# Designing a nanobody against dynein light chain

The target is dynein light chain.

Target sequence: MSERKAVIKNADMSEEMQQDSVECATQALEKYNIEKDIAAHIKKEFDKKYNPTWHCIVGRNFGSYVTHETKHFIYFYLGQVAILLFKSG

Starting nanobody, numbered sequentially along the chain: EVQLVESGGGLVQPGGSLRLSCAASGFTFSSYRMSWVRQAPGKGLEWIGRIGRRGFTYYNPSLESLVTISRDNSKNTLYLQMNSLRAEDTATYYCARTNYRIVDGIYYSYPDVWGQGTTVTVSS

All structures and changes in binding described here are computed predictions, and none has been checked by measurement.

## Asparagine in place of Arg54 and Gly105, arginine in place of Ser109

What happens when the binder takes asparagine at positions 54 in CDR2 and 105 in CDR3, along with arginine at 109 in CDR3? Predicted affinity is about the same, so the starting design remains the baseline.

Ser109 has no steady partner, whereas Arg109 forms salt bridges with the target's Glu3 and Glu23 and a hydrogen bond to its Thr26. Asn105 keeps the backbone hydrogen bond to target Ile8. However, position 54 leaves target Tyr50, the pose shifts, and the binder's Phe56 and Tyr58 lose the target's Lys49 and Asp20, respectively. Gains and losses may cancel.

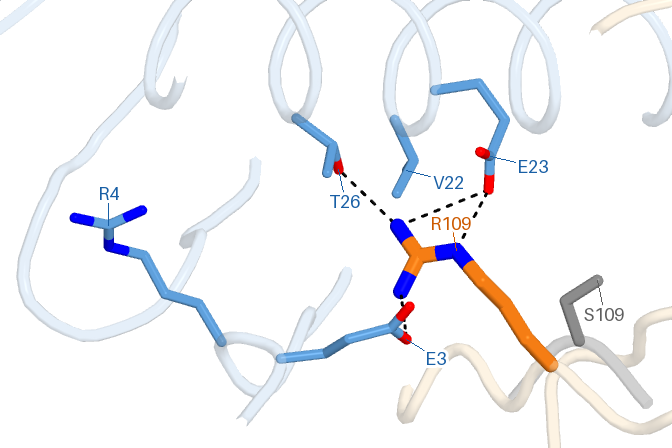
Arginine (orange) in place of Ser109 (gray), with target residues in blue, including Glu3, Glu23 and Thr26. Throughout, dashed lines are the polar contacts of just the one model drawn; a bond that most other predictions lack is treated as absent in the text.

## Asparagine in place of Arg54, phenylalanine in place of Tyr100, arginine in place of Ser109

What if Asn54 and Arg109 come with phenylalanine at CDR3 position 100 instead? Predicted affinity is higher, and this triple mutant becomes the baseline.

The pose again shifts, with Arg109 reaching the target's Glu3, Glu23 and Thr26. Asn54 now hydrogen-bonds to target Gln27. Phe100, lacking a hydroxyl, gives up target Glu15 but still rests against target Gln19. This mutant differs from the previous one both in carrying Phe100 and in keeping Gly105, so no single mutation can take the credit.

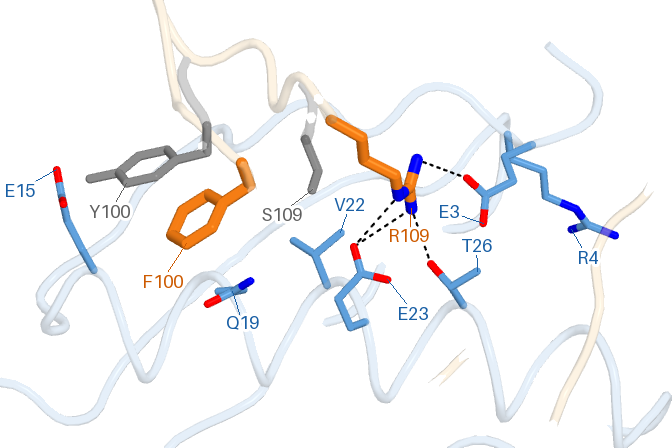
Arginine in place of Ser109 and phenylalanine in place of Tyr100, with the target's Glu3, Glu15, Gln19, Glu23 and Thr26.

## Phenylalanine in place of Tyr107

Can phenylalanine stand in for Tyr107 in the binder's CDR3? Predicted affinity is lower, and the tyrosine stays.

Both rings lie against the target's Ala6, Gln19 and Val22, and both residues pair with the backbone of that alanine. Phenylalanine, however, loses the hydrogen bond and packing with target Glu23. Since the two side chains differ only by a hydroxyl, its bond to the carboxylate probably matters.

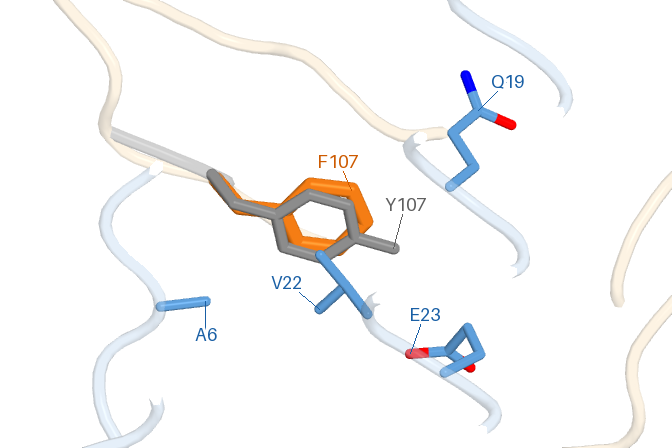
Phenylalanine in place of Tyr107, with the target's Ala6, Gln19, Val22 and Glu23.

## Histidine in place of Tyr107

How does histidine, a ring able to form hydrogen bonds, fare at the same position? It gives a much lower predicted affinity and is set aside.

The mutant cannot be placed reliably on the target, so its contacts are unknown. A smaller, more polar ring may be unable to cover the target's Ala6 and Val22 while also reaching its Glu23, as tyrosine does.

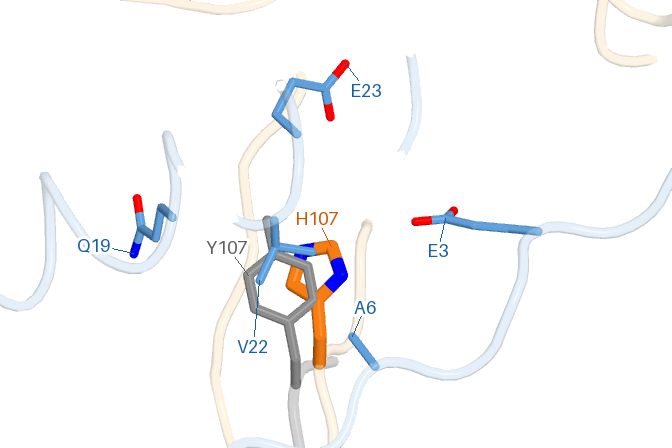
Histidine in place of Tyr107, with the target's Ala6, Gln19, Val22 and Glu23.

## Phenylalanine in place of Tyr59

Does it matter if the binder's Tyr59, in CDR2, becomes phenylalanine? Predicted affinity hardly moves, and the baseline is kept.

Neither residue makes lasting contact with the target in this pose. The cost of removing a hydroxyl seems to depend on whether it has a partner, as the one on Tyr107 does.

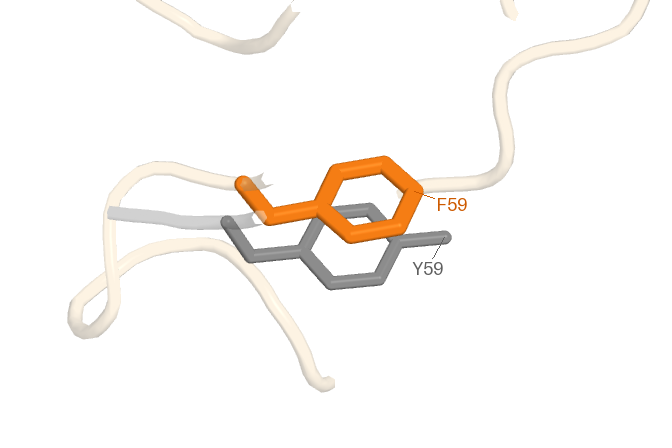
Phenylalanine in place of Tyr59, with no target residue near enough to draw.

## Leucine in place of Tyr58

What does leucine do at the neighboring CDR2 position, 58? It leaves predicted affinity essentially unchanged and is not carried forward.

Tyr58 sits against the target's Glu3 and Glu30, and leucine against its Thr26 and Glu30. The binder's Trp47 gains contact with target Glu3, while its Tyr107 loses packing with target Glu23. This looks like an even trade, suggesting that position 58 does not need an aromatic ring.

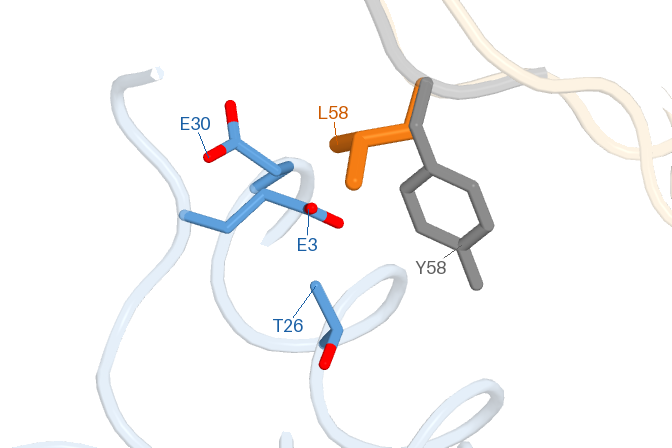
Leucine in place of Tyr58, with the old binder laid onto the new pose beside the target's Glu3, Thr26 and Glu30.

## Glycine in place of Phe56

What follows when glycine removes the whole side chain of Phe56 in the binder's CDR2? Predicted affinity stays about level, and the baseline keeps phenylalanine.

The ring leans on the target's Gln27 and Lys31, whereas glycine only grazes that glutamine. Either this packing on polar side chains is worth little, or glycine's flexibility makes up for its loss.

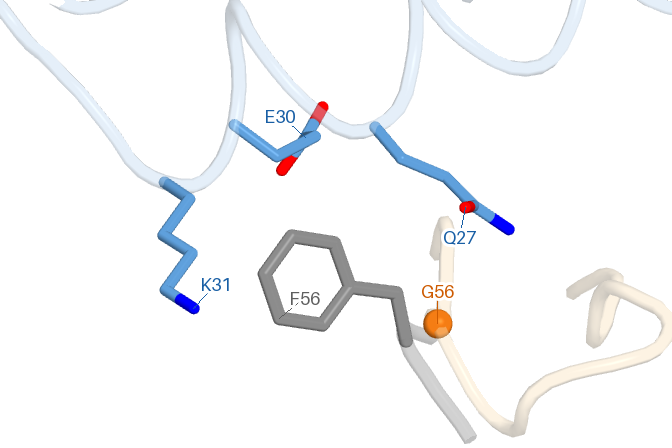
Glycine in place of Phe56, with the target's Gln27, Glu30 and Lys31.

## Leucine in place of Phe100

Is leucine interchangeable with Phe100 in the binder's CDR3? Predicted affinity is far lower, so Phe100 remains.

The baseline's ring rests on target Gln19, but the mutant has no trustworthy pose to compare. Tyrosine and phenylalanine both pack there, which suggests that a flat aromatic face matters more than hydrophobicity alone, either for covering the glutamine or for shaping the loop.

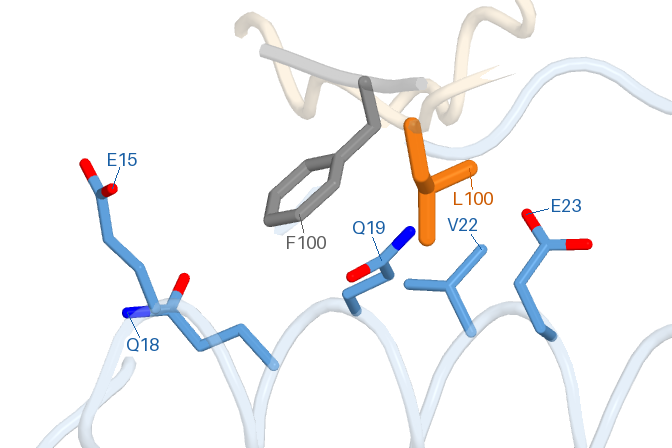
Leucine in place of Phe100, laid onto the baseline's pose, with target residues including Glu15, Gln18 and Gln19.

## Alanine in place of Arg33

What is the effect of trimming the binder's Arg33, in CDR1, to alanine? Predicted affinity is much higher, and the mutant becomes the baseline.

Arg33 lies against the target's Gln19 and Glu23 and forms a salt bridge with the latter. Alanine makes no steady contact, so the contacts alone do not explain the gain. One possibility is crowding: the binder's Arg50 and Arg109 already engage that glutamate, and a third arginine may cost more in repulsion and lost hydration than it returns.

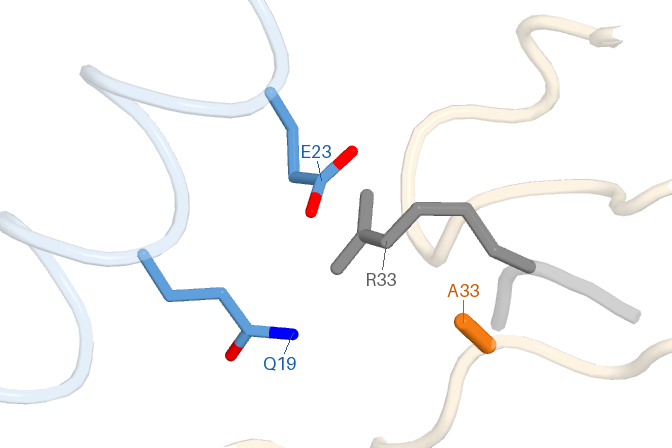
Alanine in place of Arg33, with the target's Gln19 and Glu23.

## Proline in place of Arg53

How does the binder respond when another arginine, Arg53 in CDR2, becomes proline? Predicted affinity is lower, and the mutation is dropped.

Arg53 forms salt bridges with the target's Glu16 and Asp20, though it also sits near the like charge of target Lys49. Proline merely brushes target Gln19, while the binder's Phe56 picks up target Cys24. The lost bridges need not be the cause, since proline also restricts the backbone and may distort the loop.

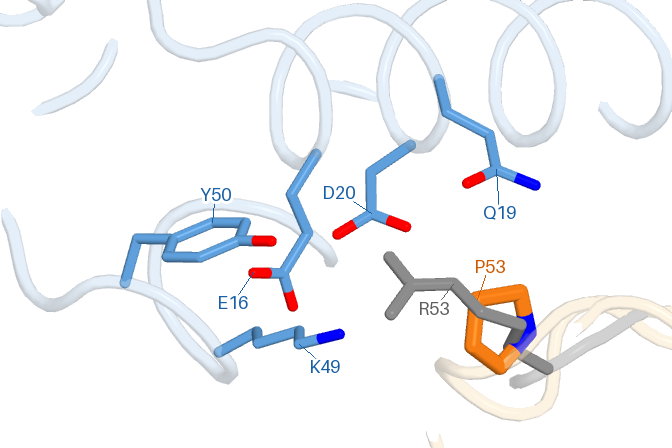
Proline in place of Arg53, with the target's Glu16, Gln19, Asp20 and Lys49.

## Lysine in place of Tyr107

What does lysine's positive charge bring to binder position 107? The result is a far lower predicted affinity, and the baseline stands.

In principle lysine could pair with target Glu23, but no dependable pose emerges. A flexible, charged chain is probably a poor substitute for a ring lying across the target's Ala6, Gln19 and Val22.

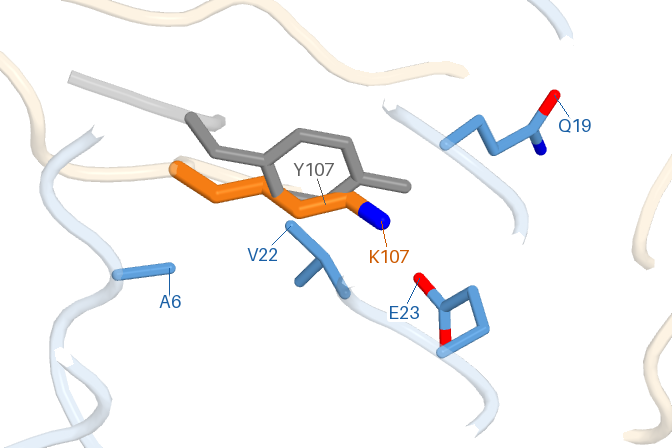
Lysine in place of Tyr107, laid onto the baseline's pose, with the target's Ala6, Gln19, Val22 and Glu23.

## Valine in place of Phe56

How does valine compare with phenylalanine at binder position 56? Predicted affinity is lower with valine, so Phe56 is retained.

Both side chains touch target Gln27, leaving no obvious explanation in the contacts. Glycine is tolerated here on an earlier baseline, so smaller size alone is an unlikely cause. Valine branches close to the backbone, which may suit this loop poorly.

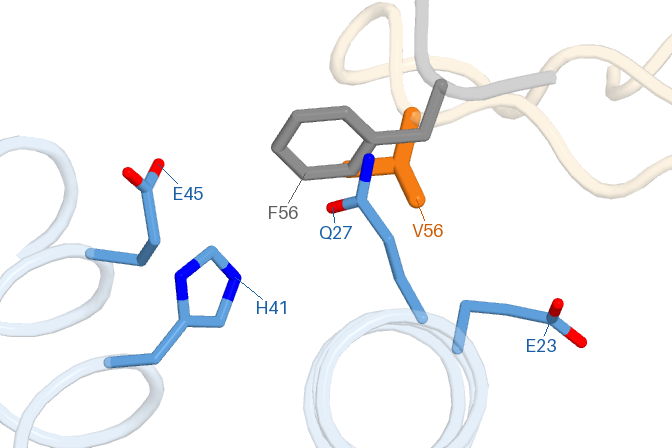
Valine in place of Phe56, with the target's Glu23, Gln27, His41 and Glu45.

## Isoleucine in place of Arg53

What if binder position 53 carries the hydrophobic isoleucine? This mutant has lower predicted affinity and is not kept.

The salt bridges to the target's Glu16 and Asp20 disappear, leaving only a glancing contact with the aspartate. Isoleucine lacks proline's backbone ring yet also does worse, so a nonpolar side chain may be unwelcome beside this charged patch.

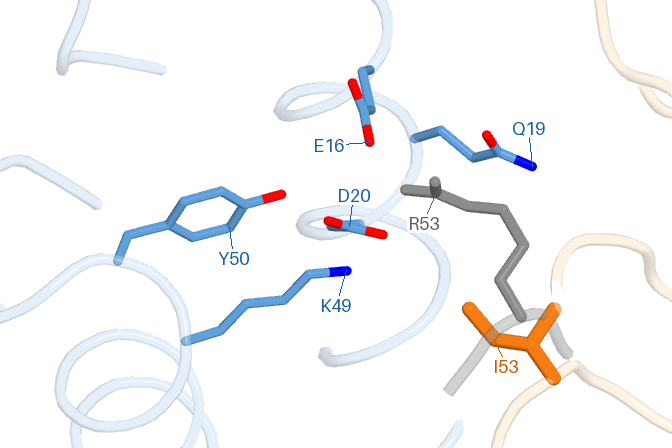
Isoleucine in place of Arg53, with the target's Glu16, Asp20 and Lys49.

## Histidine in place of Arg109

Can histidine do the work of Arg109 in the binder's CDR3? Predicted affinity is much lower, and arginine stays.

Arg109 bridges the target's Glu3 and Glu23 and hydrogen-bonds to its Thr26. Histidine, shorter and mostly neutral, scarcely reaches Glu3. The binder's Arg50 and Tyr107 also lose their bonds to target Glu23, although its Arg53 gains one. Arginine's reach and charge appear to hold a wider polar network together.

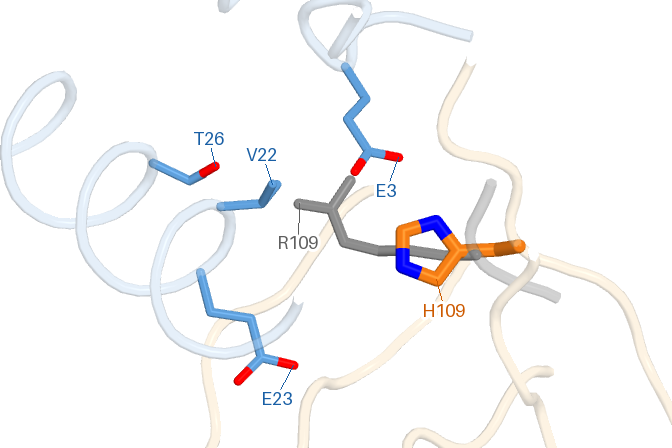
Histidine in place of Arg109, with the target's Glu3, Val22, Glu23 and Thr26.

## Glutamate in place of Arg53

What comes of reversing the charge at binder position 53 with glutamate? Predicted affinity is about the same, and the baseline keeps Arg53.

Glutamate has no stable contact with the target. It loses the bridges to the target's Glu16 and Asp20, but also removes a positive charge from beside its Lys49. Those bridges therefore seem dispensable. Taken with proline and isoleucine, the result suggests that this position prefers a polar, well-hydrated side chain of either charge.

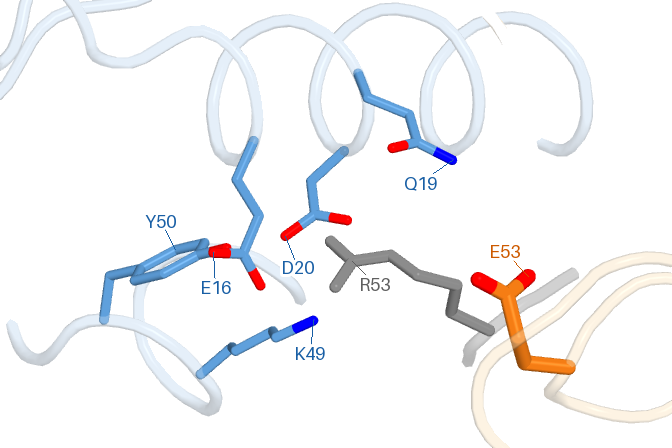
Glutamate in place of Arg53, with the target's Glu16, Asp20 and Lys49.

## Alanine in place of Tyr58

What happens when the binder's Tyr58 shrinks to alanine? Predicted affinity is far higher, making this mutant the baseline.

Tyrosine rests on target Thr26, while alanine only skims the target's Glu3, Thr26 and Glu30. The gains appear elsewhere in CDR2. Arg53 hydrogen-bonds to target Tyr50 and escapes the like charge of target Lys49, while Asn54 packs against that lysine and hydrogen-bonds to target Asp20. A very small side chain may let the loop settle better, which would fit the earlier lack of benefit from the bulkier leucine.

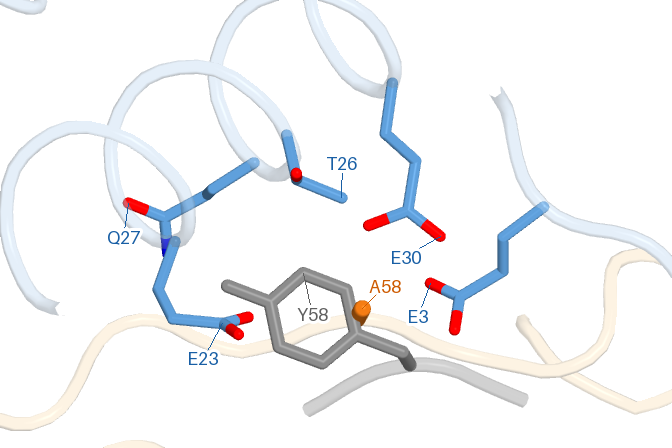
Alanine in place of Tyr58, with target residues including Glu3, Thr26 and Glu30.

## Arginine in place of Tyr107

Does arginine, with its flat, charged tip, suit binder position 107? Predicted affinity is much lower, so the tyrosine is kept.

The mutant's placement is too uncertain to read contacts from. As with histidine and lysine, a hydrogen-bond donor for target Glu23 apparently cannot replace tyrosine's fit against the target's Ala6, Gln19 and Val22.

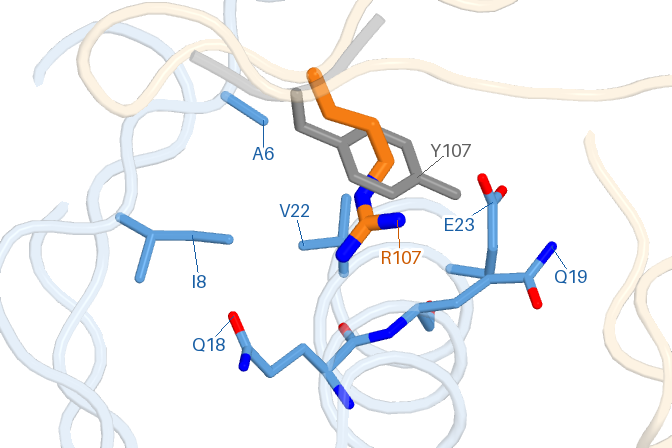
Arginine in place of Tyr107, laid onto the baseline's pose, with target residues including Ala6, Gln19, Val22 and Glu23.

## Phenylalanine in place of Ile106

What does the larger phenylalanine do at position 106 in the binder's CDR3? Predicted affinity shows little change, and Ile106 remains.

Isoleucine lies against target Lys5, and phenylalanine against Val7 on the same target strand. One packing contact seems to replace another of similar worth.

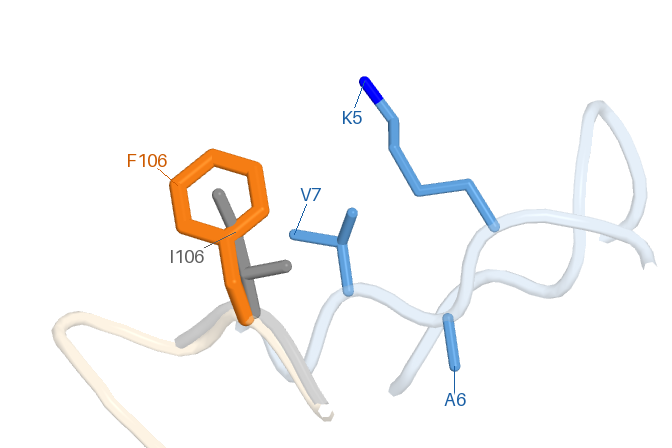
Phenylalanine in place of Ile106, with the target's Lys5, Ala6 and Val7.

## The resulting design

The best design has alanine in place of Arg33 and Tyr58, asparagine in place of Arg54, phenylalanine in place of Tyr100 and arginine in place of Ser109. Its predicted affinity is far higher than that of the starting nanobody, and its interface is modelled with confidence.

Final sequence: EVQLVESGGGLVQPGGSLRLSCAASGFTFSSYAMSWVRQAPGKGLEWIGRIGRNGFTAYNPSLESLVTISRDNSKNTLYLQMNSLRAEDTATYYCARTNFRIVDGIYYRYPDVWGQGTTVTVSS

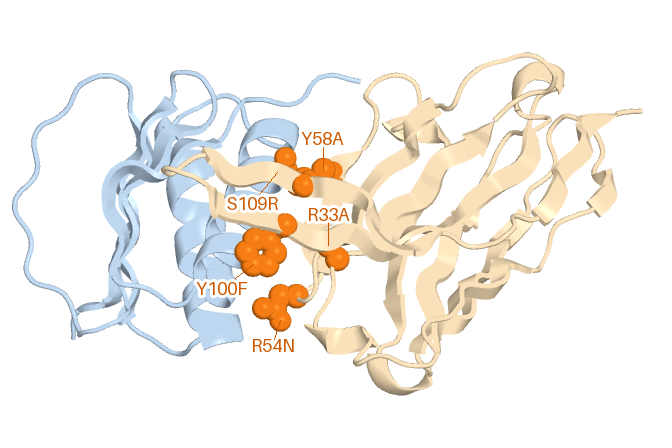
The whole final complex, with the target in pale blue, the binder in pale orange and the side chains that differ from the start as orange spheres.

## What this target wants from a binder

The predictions favor a CDR3 that pairs with the target's strand, through backbone bonds from Gly105 to target Ile8 and from Tyr107 to target Ala6, and presents three side chains to the nearby helix. Position 107 wants tyrosine, with its ring on the target's Ala6, Gln19 and Val22 and its hydroxyl at Glu23. Position 109 wants arginine, linking the target's Glu3, Glu23 and Thr26. Position 100 wants an aromatic ring against target Gln19.

Around this core, they favor alanine at binder positions 33 and 58. In that setting, Arg50 bridges the target's Glu3 and Glu23, Arg53 and Asn54 bond to its Asp20 and Tyr50, and Phe56 packs broadly against its helices. Position 53 appears to prefer a polar side chain, while 59 and 106 tolerate phenylalanine without benefit.

The predictions argue against replacing Tyr107, and against histidine at 109, leucine at 100, valine at 56, and proline or isoleucine at 53. Although this face of the target is acidic, they reward positive charge only where it fits: predicted affinity is much higher with arginine kept at 109 and with arginine removed from 33.